The target is a D-serine dehydratase-like domain-containing protein from Enterococcaceae.

Target sequence: MKTPVLLVDKKIMLKNLTAMQKKVDEKGGISLRPHIKTHKTPELAIRQNELGKSGITCAKLSEAEVMIAHGIRDVFLAYPLVDPEKIRQALGLAKRIDRFIFSIDTYDGAVRLSEGASESGVIAEARVEIDTGLFRSGLSMEEAVENMLLFHQLQGLKITGIYTYRGSKDRYGNVVKNAFEAGVEEAELMVELAEKLADKGLVIEDISVGSTPTLEGVLSDTRITEVRPGTYIFNDAMQVAYGVCSQDDCAAVVRVTVVSRHGDRAVIDGGSKSFATDVQPTRGEVSIIGFGIVKNHPTIVFERMNEEHGVLILNGEQVAVGEELEIIPNHICSTVNLYDHYYFRDGTEVSVSARGKIQ

Starting minibinder sequence: GEHERRFAEFLRVAAGITRRLARAMAEDGYSDEEEMAEKLIRVQLNQARLHFGDDFSEEEVAALVRQETAEWFAEQQ

The predicted pose of the binder on its target:
């Protein structure tokens, strides 16, 4: 295969997939709703759905469309829709499958979904996003009860749950090095909110939490009902840095060729078109050096890149022009999005059918 | 000042990275503490030059890496 190429070790991938499903199943009463944004591949989404009994999580409406077109019938769209055209489109999808769960986190957004549902003659099932410390979207813990009571009064909505995402952080946004502890707090916050809602007469069915690094922590609280990890299927350098897996648990690599060498500097034939840059080595929430892990070369640093060039600092390591290297990306989810296809090591081609589905 | 704060943060991150790299090197067959420390010092000095040019203490970086490498080896006993 010509480089750069995204390769997936099928054995490692299947091990990751089955181990996660088993771990969640052993808790009883907790569902795995895997986030498909990591692989963006309908074939893998179908395999996850067949292994488990719950649906999937999608990040964007157009991702959900791809998955539904390929036979997925239970979707949580973990992204608020406020554009009336997108709401109508999503309600149309909801009519055609067994379950479509919407996300809301503002009164304006809830009203727009309510209006769309009424116009469509559909009751929209929704979950409310709670900000537990990422400071992205979601109701703050302090405002959640009052707002959810208002949302509950809106016609055309059925509020069935709350959900959150924050990674390995605490409620104040501080990075928490121990991802287990971060998960424990996340689950406790969400259960506390659910109890406050119940005291006000709003009994919710679903408490959906967790991420790959925090999974063990959230699973330690059996009062939650659902977890939504995604990265676990492939893993990446960020998961290694969290300490939740080793390099041997990373199923996905980008294979590249060294095309130039001058002293302690080498150039590989992949740059930002081949490796995502959203997890920066100097700005990430965990300690990361360079833009990926060079397998079998722990002291080579993937220092910087242009669009088509990756620059390695060799630190005295010996690599030859023409040598192939395999690099575990910092963030696999966004790296997969750069490729039309990836390949299993036996040469089987897999289409990244939800690549670029950003609407 | 701001430079001292930025450099202190660099050293904190470098400590964690050094321990993770020490583990990776040991998995690749490195067993000599001094050799490992010298290689990891080279890595971290290059990183410091990226962030600070020549405006940092090479001795502080080297001392940090030697300490973290030695502590990591002690923990494997």
């Amino acid at each position: 295969m010509k480089t750069p190429v995204l390769l997936v070790d099928k054995k490692i991938m299947l091990k990751n997939l089955t181990a996660m499903q088993k771990k969640v199943d052993e808790k009883g009463g907790i569902s795995l709703r895997p986030h498909i944004k990591t692989h963006k591949t309908p074939e893998l989404a179908i395999r996850q759905n067949e292994l488990g009994k719950s649906g999937i999580t999608c990040a964007k409406l157009s991702e959900a469309e791809v998955m539904i077109a390929h036979g997925i019938r239970d979707v949580f769209l973990a992204y608020p829709l406020v554009d009336p055209e997108k709401i109508r489109q999503a309600l149309g999808l909801a009519k055609r499958i067994d379950r479509f769960i919407f996300s809301i986190d503002t009164y304006d957004g809830a009203v727009r979904l309510s209006e769309g549902a009424s116009e469509s003659g559909v009751i929209a099932e929704a979950r409310v996003e709670i900000d537990t410390g990422l400071f992205r979207s979601g109701l703050s813990m302090e405002e959640a009860v009052e707002n959810m009571l208002l949302f509950h009064q809106l016609q055309g909505l059925k509020i069935t749950g709350i959900y959150t995402y924050r990674g390995s952080k605490d409620r104040y946004g501080n990075v928490v090095k121990n991802a287990f502890e971060a998960g424990v707090e996340e689950a406790e916050l969400m259960v506390e909110l659910a109890e406050k809602l119940a005291d006000k007469g709003l009994v919710i069915e679903d408490i959906s939490v967790g991420s790959t690094p925090t999974l063990e922590g959230v699973l330690s609280d059996t009062r939650i009902t659902e977890v939504r990890p995604g990265t676990y299927i492939f893993n990446d350098a960020m998961q290694v840095a969290y300490g939740v897996c080793s390099q041997d648990d990373c199923a996905a690599v980008v294979r590249v060729t060294v095309v130039s060498r001058h002293g302690d500097r080498a150039v590989i034939d992949g740059g930002s078109k081949s490796f995502a840059t959203d997890v920066q080595p100097t700005r990430g929430e965990v300690s990361i050096i360079g833009f990926g892990i060079v397998k079998n070369h722990p002291t080579i640093v993937f220092e910087r890149m242009n669009e088509e060039h990756g620059v390695l600092i060799l630190n005295g390591e010996q690599v030859a022009v023409g040598e192939e290297l395999e690099i575990i990306p910092n963030h696999i989810c966004s790296t997969v999005n750069l490729y039309d296809h990836y390949y299993f090591r036996d040469g089987t081609e897999v289409s990244v059918s939800a690549r670029g589905k950003i609407q | 000042g701001e430079h001292e704060r930025r450099f202190a943060e660099f050293l904190r991150v470098a400590a964690g990275i050094t321990r993770r790299l020490a583990r990776a090197m040991a998995e690749d067959g490195y067993s000599d503490e001094e050799e490992m420390a010298e290689k990891l010092i080279r890595v971290q000095l290059n990183q410091a030059r990226l962030h600070f040019g020549d405006d940092f203490s090479e001795e502080e970086v080297a001392a940090l890496v030697r300490q973290e490498t030695a502590e990591w080896f002690a923990e494997q006993q």

All structures and binding effects described here are inferred by computation, not observed in experiments.

Q: With the starting binder as the reference, what do the mutations R12W/R20S/V43Y do?

A: Predicted affinity falls, and the binder no longer has a reliable pose. In the binder's first helix, R12 sits near the like-charged target K177, while R20 rests on target A241 and S287 and hydrogen-bonds to the S287 backbone. V43, in the second helix, lies against target T299 and N315. Shortening position 20 or crowding position 43 may outweigh any relief of charge repulsion.

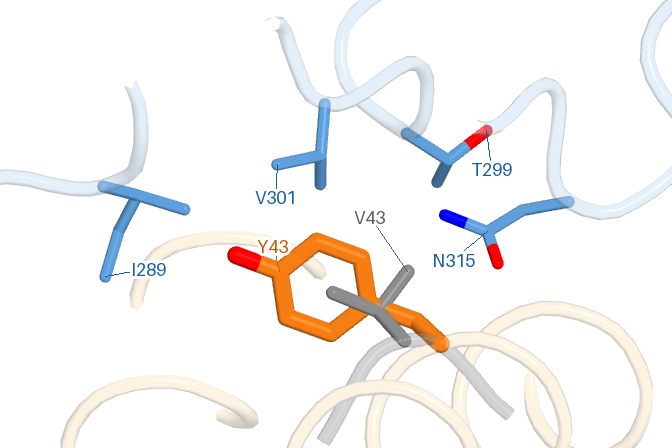
V43Y near target I289, T299, V301 and N315, with the old side chain gray, the new one orange and target residues blue. In every panel, a dashed line is a polar contact in that particular model; the description keeps to bonds found in a majority of the models.

Q: How does I17N fare?

A: It underperforms in silico. I17, in the first helix, leans on S287 and I289 in a target loop. A polar amide probably replaces that nonpolar contact poorly in this design, and its placement becomes uncertain.

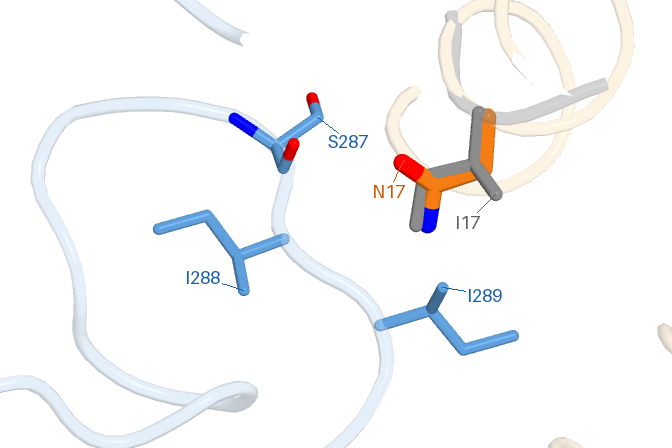
I17N, overlaid on the reference pose, beside target S287, I288 and I289.

Q: What about R20E/R42N?

A: The modelled interaction gets weaker, with no dependable pose. Binder R42, in the second helix, forms a salt bridge with target D264 and touches N315. Neutral asparagine cannot make that bridge, and glutamate lacks the donor groups of the R20 side chain. Either loss could matter.

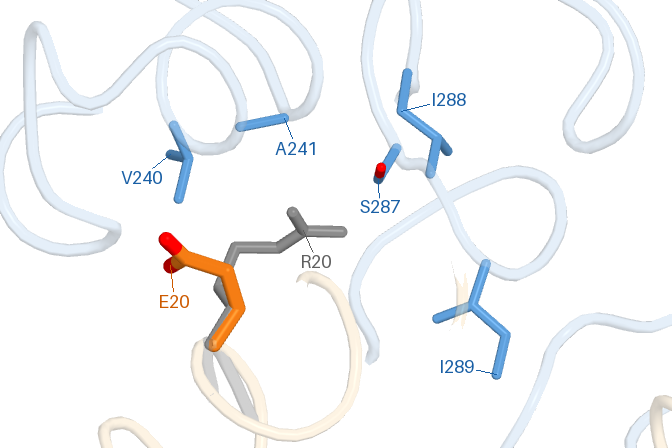
R20E, overlaid on the reference pose, near target A241, S287 and I289.

Q: What is the effect of R12N/A24G/R42Y?

A: This design comes out behind in the prediction and has no clear docking position. It removes the repulsion with target K177 but also the charge that pairs with D264. Binder A24 only grazes target Q247 and P298, though glycine there could loosen the first helix.

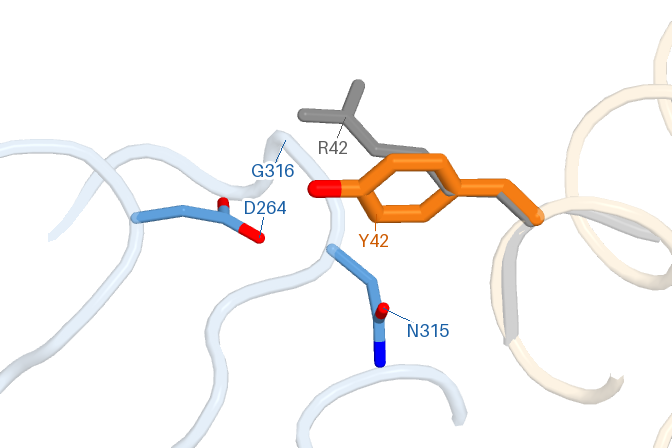
R42Y, overlaid on the reference pose, near target D264, N315 and G316.

Q: How does R12E/R20K compare with the reference?

A: It is expected to be a weaker binder, and its pose is unresolved. Glutamate could in principle attract target K177, and lysine keeps the charge at position 20. Lysine lacks arginine's flat guanidinium group, however, so shape may matter more than charge beside target A241 and S287.

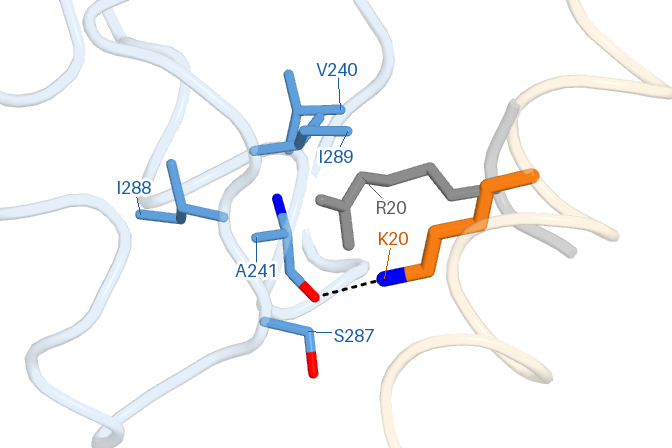
R20K near target V240, A241, S287, I288 and I289.

Q: What does L40I do?

A: Predicted affinity falls. L40, in the binder's second helix, only brushes target T299, so the contacts hardly explain why the pose becomes unreliable. Isoleucine branches close to the backbone and may suit the helix less well.

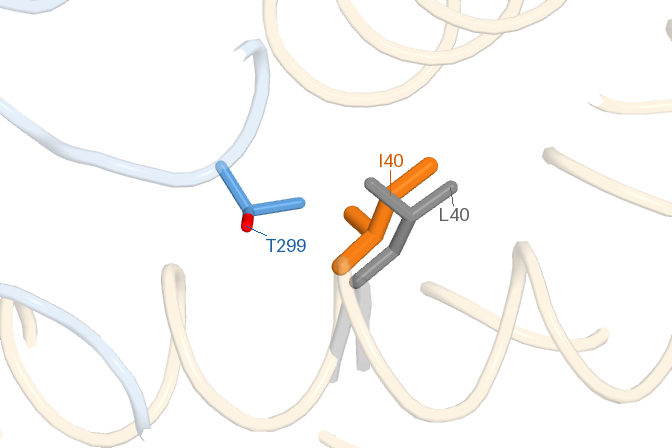
L40I beside target T299.

Q: What follows from R20N/R42Q?

A: The design underperforms in silico, without a settled pose. Both amides can hydrogen-bond, but asparagine may be too short to span target A241 and S287, and glutamine offers D264 no positive charge.

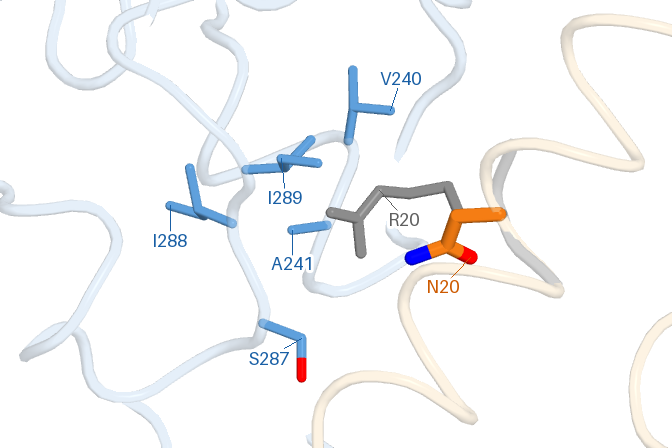
R20N, overlaid on the reference pose, near target A241, S287 and I289.

Q: How does I17S/L40Y/L50Y fare?

A: The modelled interaction gets weaker, and the binder's position is in doubt. Serine offers little surface to target S287 and I289. The tyrosines add bulk to the second helix, where L40 skims target T299 and L50 rests on E303 in a target strand. These effects cannot be separated.

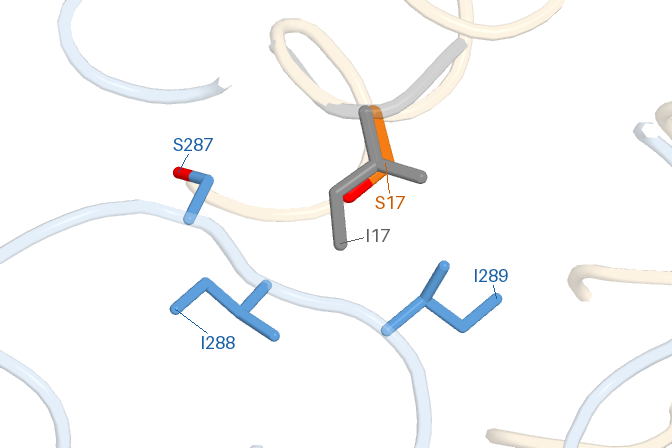
I17S, overlaid on the reference pose, beside target S287, I288 and I289.

Q: What does R42S do by itself?

A: It comes out behind in the prediction, with no trustworthy pose. Serine is neutral and probably too short to reach target D264 or N315, suggesting that the starting design relies on these arginine contacts.

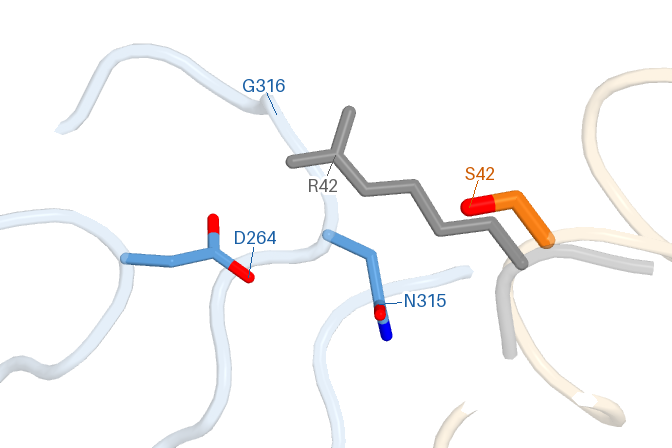
R42S near target D264, N315 and G316.

Q: What happens with A24R/M25N/Q47Y?

A: Predicted affinity drops and the docking becomes uncertain. Binder M25, in the first helix, covers target P298 and T299, which shorter, polar asparagine may do poorly. Arginine adds bulk and charge near target Q247, and tyrosine may crowd the spot where the second helix's Q47 meets target I289.

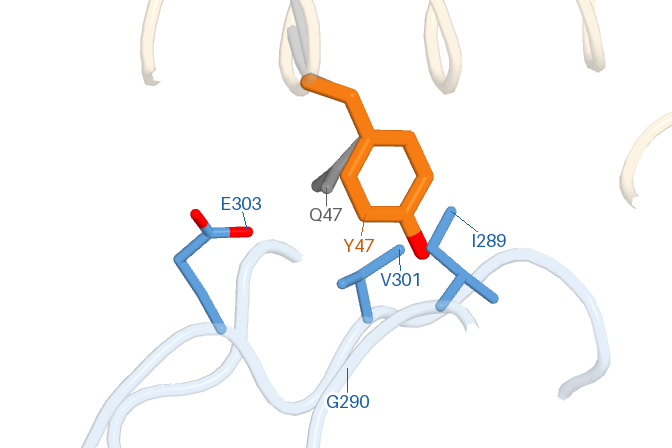
Q47Y, overlaid on the reference pose, near target I289, V301 and E303.

Q: And M25I alone?

A: A weaker binder is expected, with no well-defined pose. Isoleucine is still nonpolar, so methionine's length and flexibility may be what let it fit against target P298 and T299.

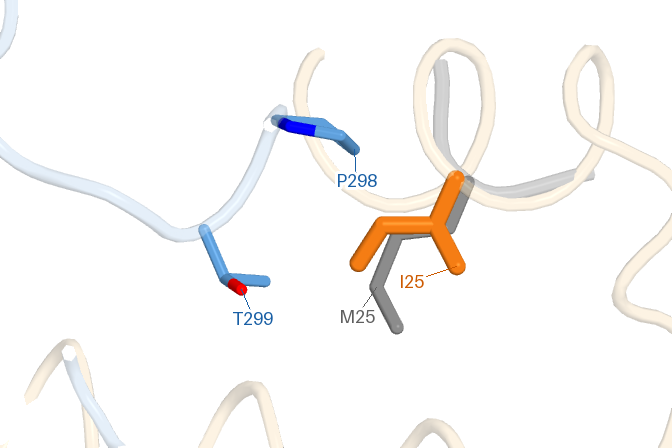
M25I, overlaid on the reference pose, beside target P298 and T299.

Q: What is the result of I17L/R20T/Q47K?

A: It underperforms in silico and cannot be placed reliably. All three positions face the target loop from S287 to I289. Leucine reshapes the contact there, threonine shortens it, and lysine puts a charge beside nonpolar I289. Any could be responsible.

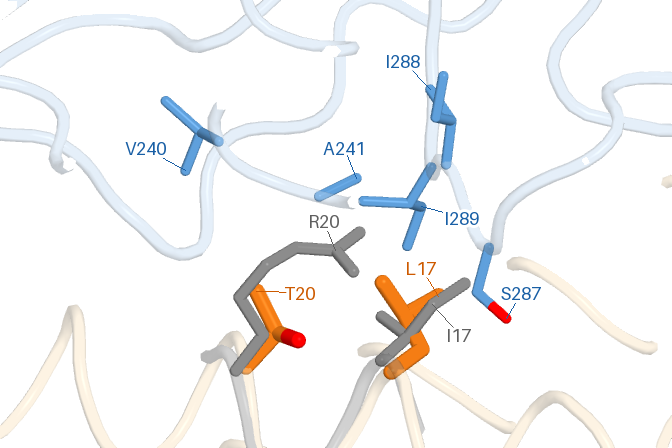
R20T and I17L, overlaid on the reference pose, near target A241, S287 and I289.

Q: What does R20Y/R23L/A24L do?

A: Predicted affinity rises sharply, and this design becomes the reference. Y20 gives up the hydrogen bond to target S287 but keeps touching it and A241, and extends to I288 and I289. L24 packs against target Q247 and I293, and its backbone hydrogen-bonds to Q247. L23 grazes target V240, where R23 had no consistent contact.

Nearby, binder L21 gains target I289, and binder E27 gains S246 and a hydrogen bond to the Q247 backbone, while I17 loses S287. Fuller coverage of a largely nonpolar patch probably explains the gain, though no one mutation can be credited.

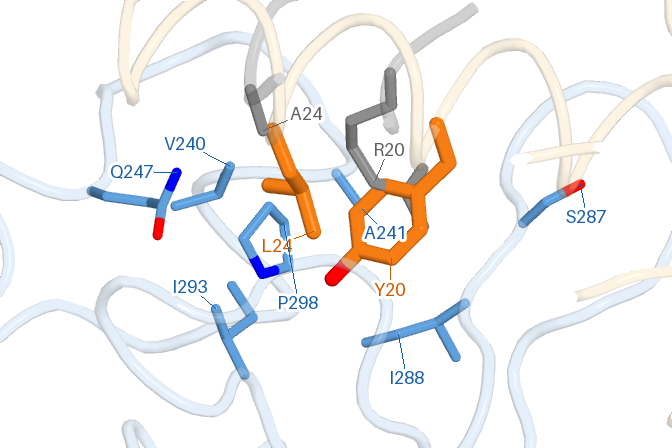
R20Y and A24L among target V240, A241, Q247, S287, I288, I293 and P298.

Q: How does L24F/Y30F/L40A compare with this reference?

A: The modelled interaction gets much weaker, and the pose is no longer credible. Phenylalanine may be too bulky for leucine's place against target Q247 and I293. Binder Y30, in a loop, and L40 only skim target P298 and T299 respectively, but changing them could disturb the binder's own fold.

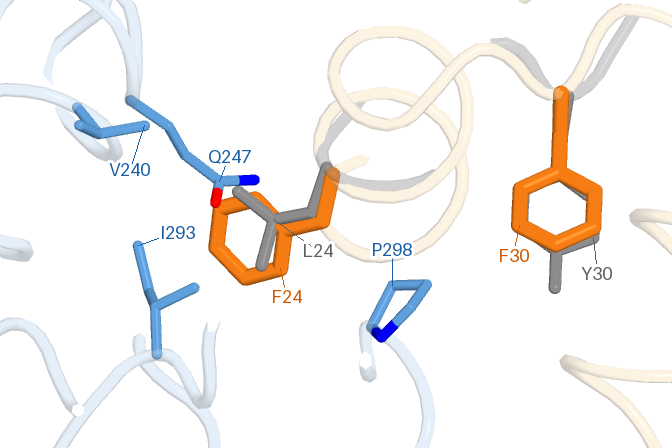
L24F and Y30F near target V240, Q247, I293 and P298.

Q: What about Y20F/D28F/R42H?

A: Predicted affinity is about unchanged, so the reference stays. F20 keeps target A241 and I288 and adds V240, but leaves S287 and I289. In the first helix, D28 rests on target P298, whereas F28 also reaches Q247, I293, K295 and N296. H42 touches target N315, as R42 does in this reference, which lacks the earlier D264 salt bridge.

Binder E27 and Y30 gain packing, but L24 loses its contacts with target Q247 and E27 loses a hydrogen bond to it. Gains and losses may cancel.

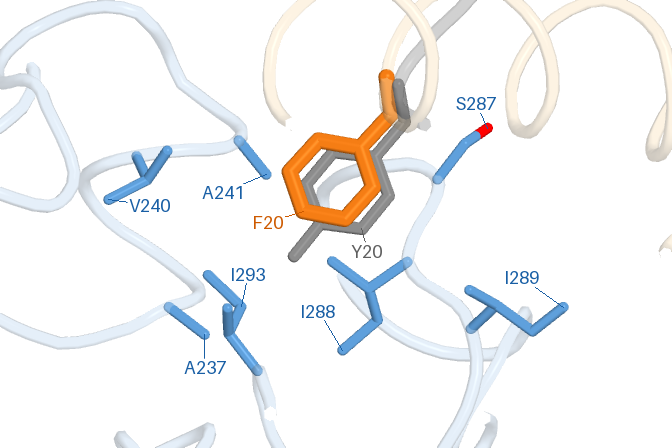
Y20F among target A237, V240, A241, S287, I288, I289 and I293.

Q: What is the effect of E27Q?

A: It outperforms the reference in silico and replaces it. Late in the first helix, Q27 keeps the contact with target S246 and the hydrogen bonds to Q247, including its backbone, and now also packs against Q247. A neutral amide can both donate and accept hydrogen bonds, and probably costs less to shield from water than a carboxylate.

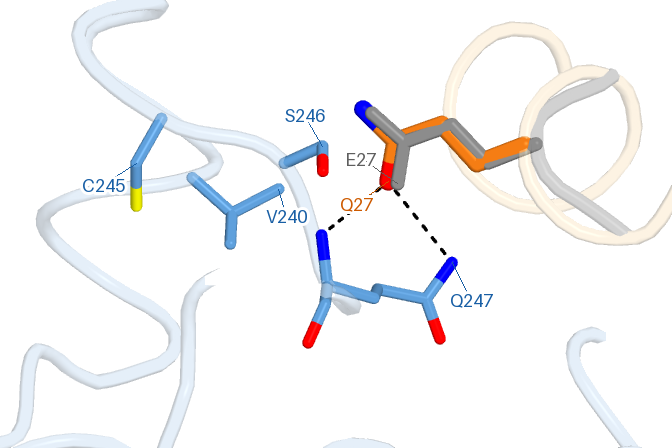
E27Q beside target V240, C245, S246 and Q247.

Q: How does I17N/H51E fare?

A: It comes out ahead in the prediction and becomes the reference. N17 touches target I289 just as I17 does. Position 51, in the second helix, has no lasting target contact before or after, and binder K39 loses a salt bridge with target E317. The contacts do not explain the gain.

I17N alone lowered predicted affinity in the starting design. It may be tolerated now that Y20 and L21 share the contact with I289, or H51E may compensate.

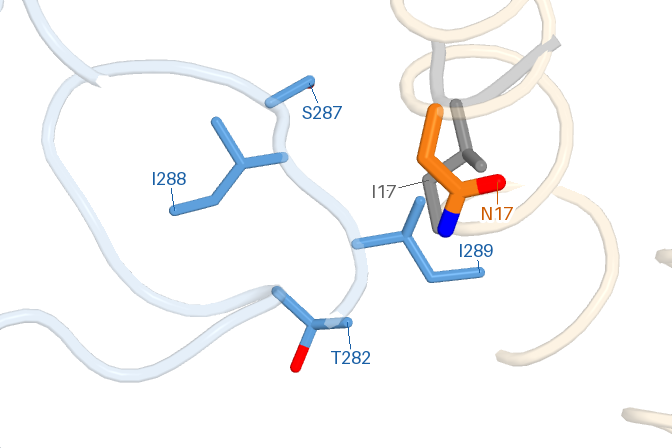
I17N near target T282, S287, I288 and I289.

This last design is the best overall. It carries I17N/R20Y/R23L/A24L/E27Q/H51E, has a confidently modelled interface, and is expected to be a far stronger binder than the start.

Final sequence: GEHERRFAEFLRVAAGNTRYLALLMAQDGYSDEEEMAEKLIRVQLNQARLEFGDDFSEEEVAALVRQETAEWFAEQQ

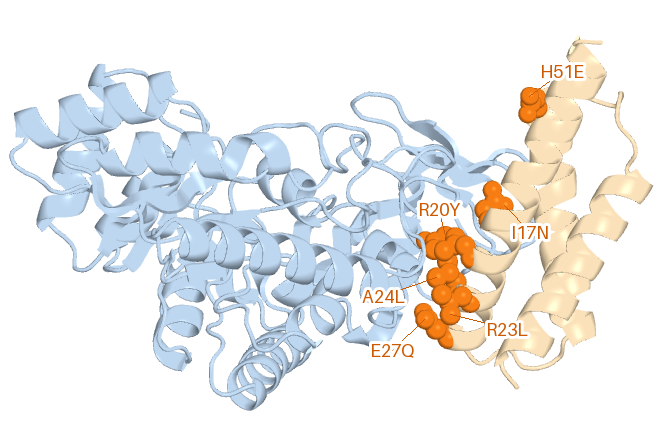
The final complex, with the target pale blue, the binder pale orange and side chains that differ from the start as orange spheres.

The predictions favor a first helix that covers target V240, A241, S287 to I289 and I293 with an aromatic ring at binder position 20 and leucines at 21, 23 and 24. They also favor glutamine at 27 to hydrogen-bond with target Q247, and methionine at 25 over target P298 and T299. The second helix completes the modelled interface, with binder R42, V43 and N46 around target N315, Q47 on I289 and L50 on E303.

The clearest things to avoid are M25I, L40I and R42S, each unfavorable alone in the starting design. Designs with small or charged replacements at 20, or with glycine, arginine or phenylalanine at 24, also fall behind in the predictions, though always alongside other mutations. What suits positions 17 and 42 appears to depend on the rest of the interface.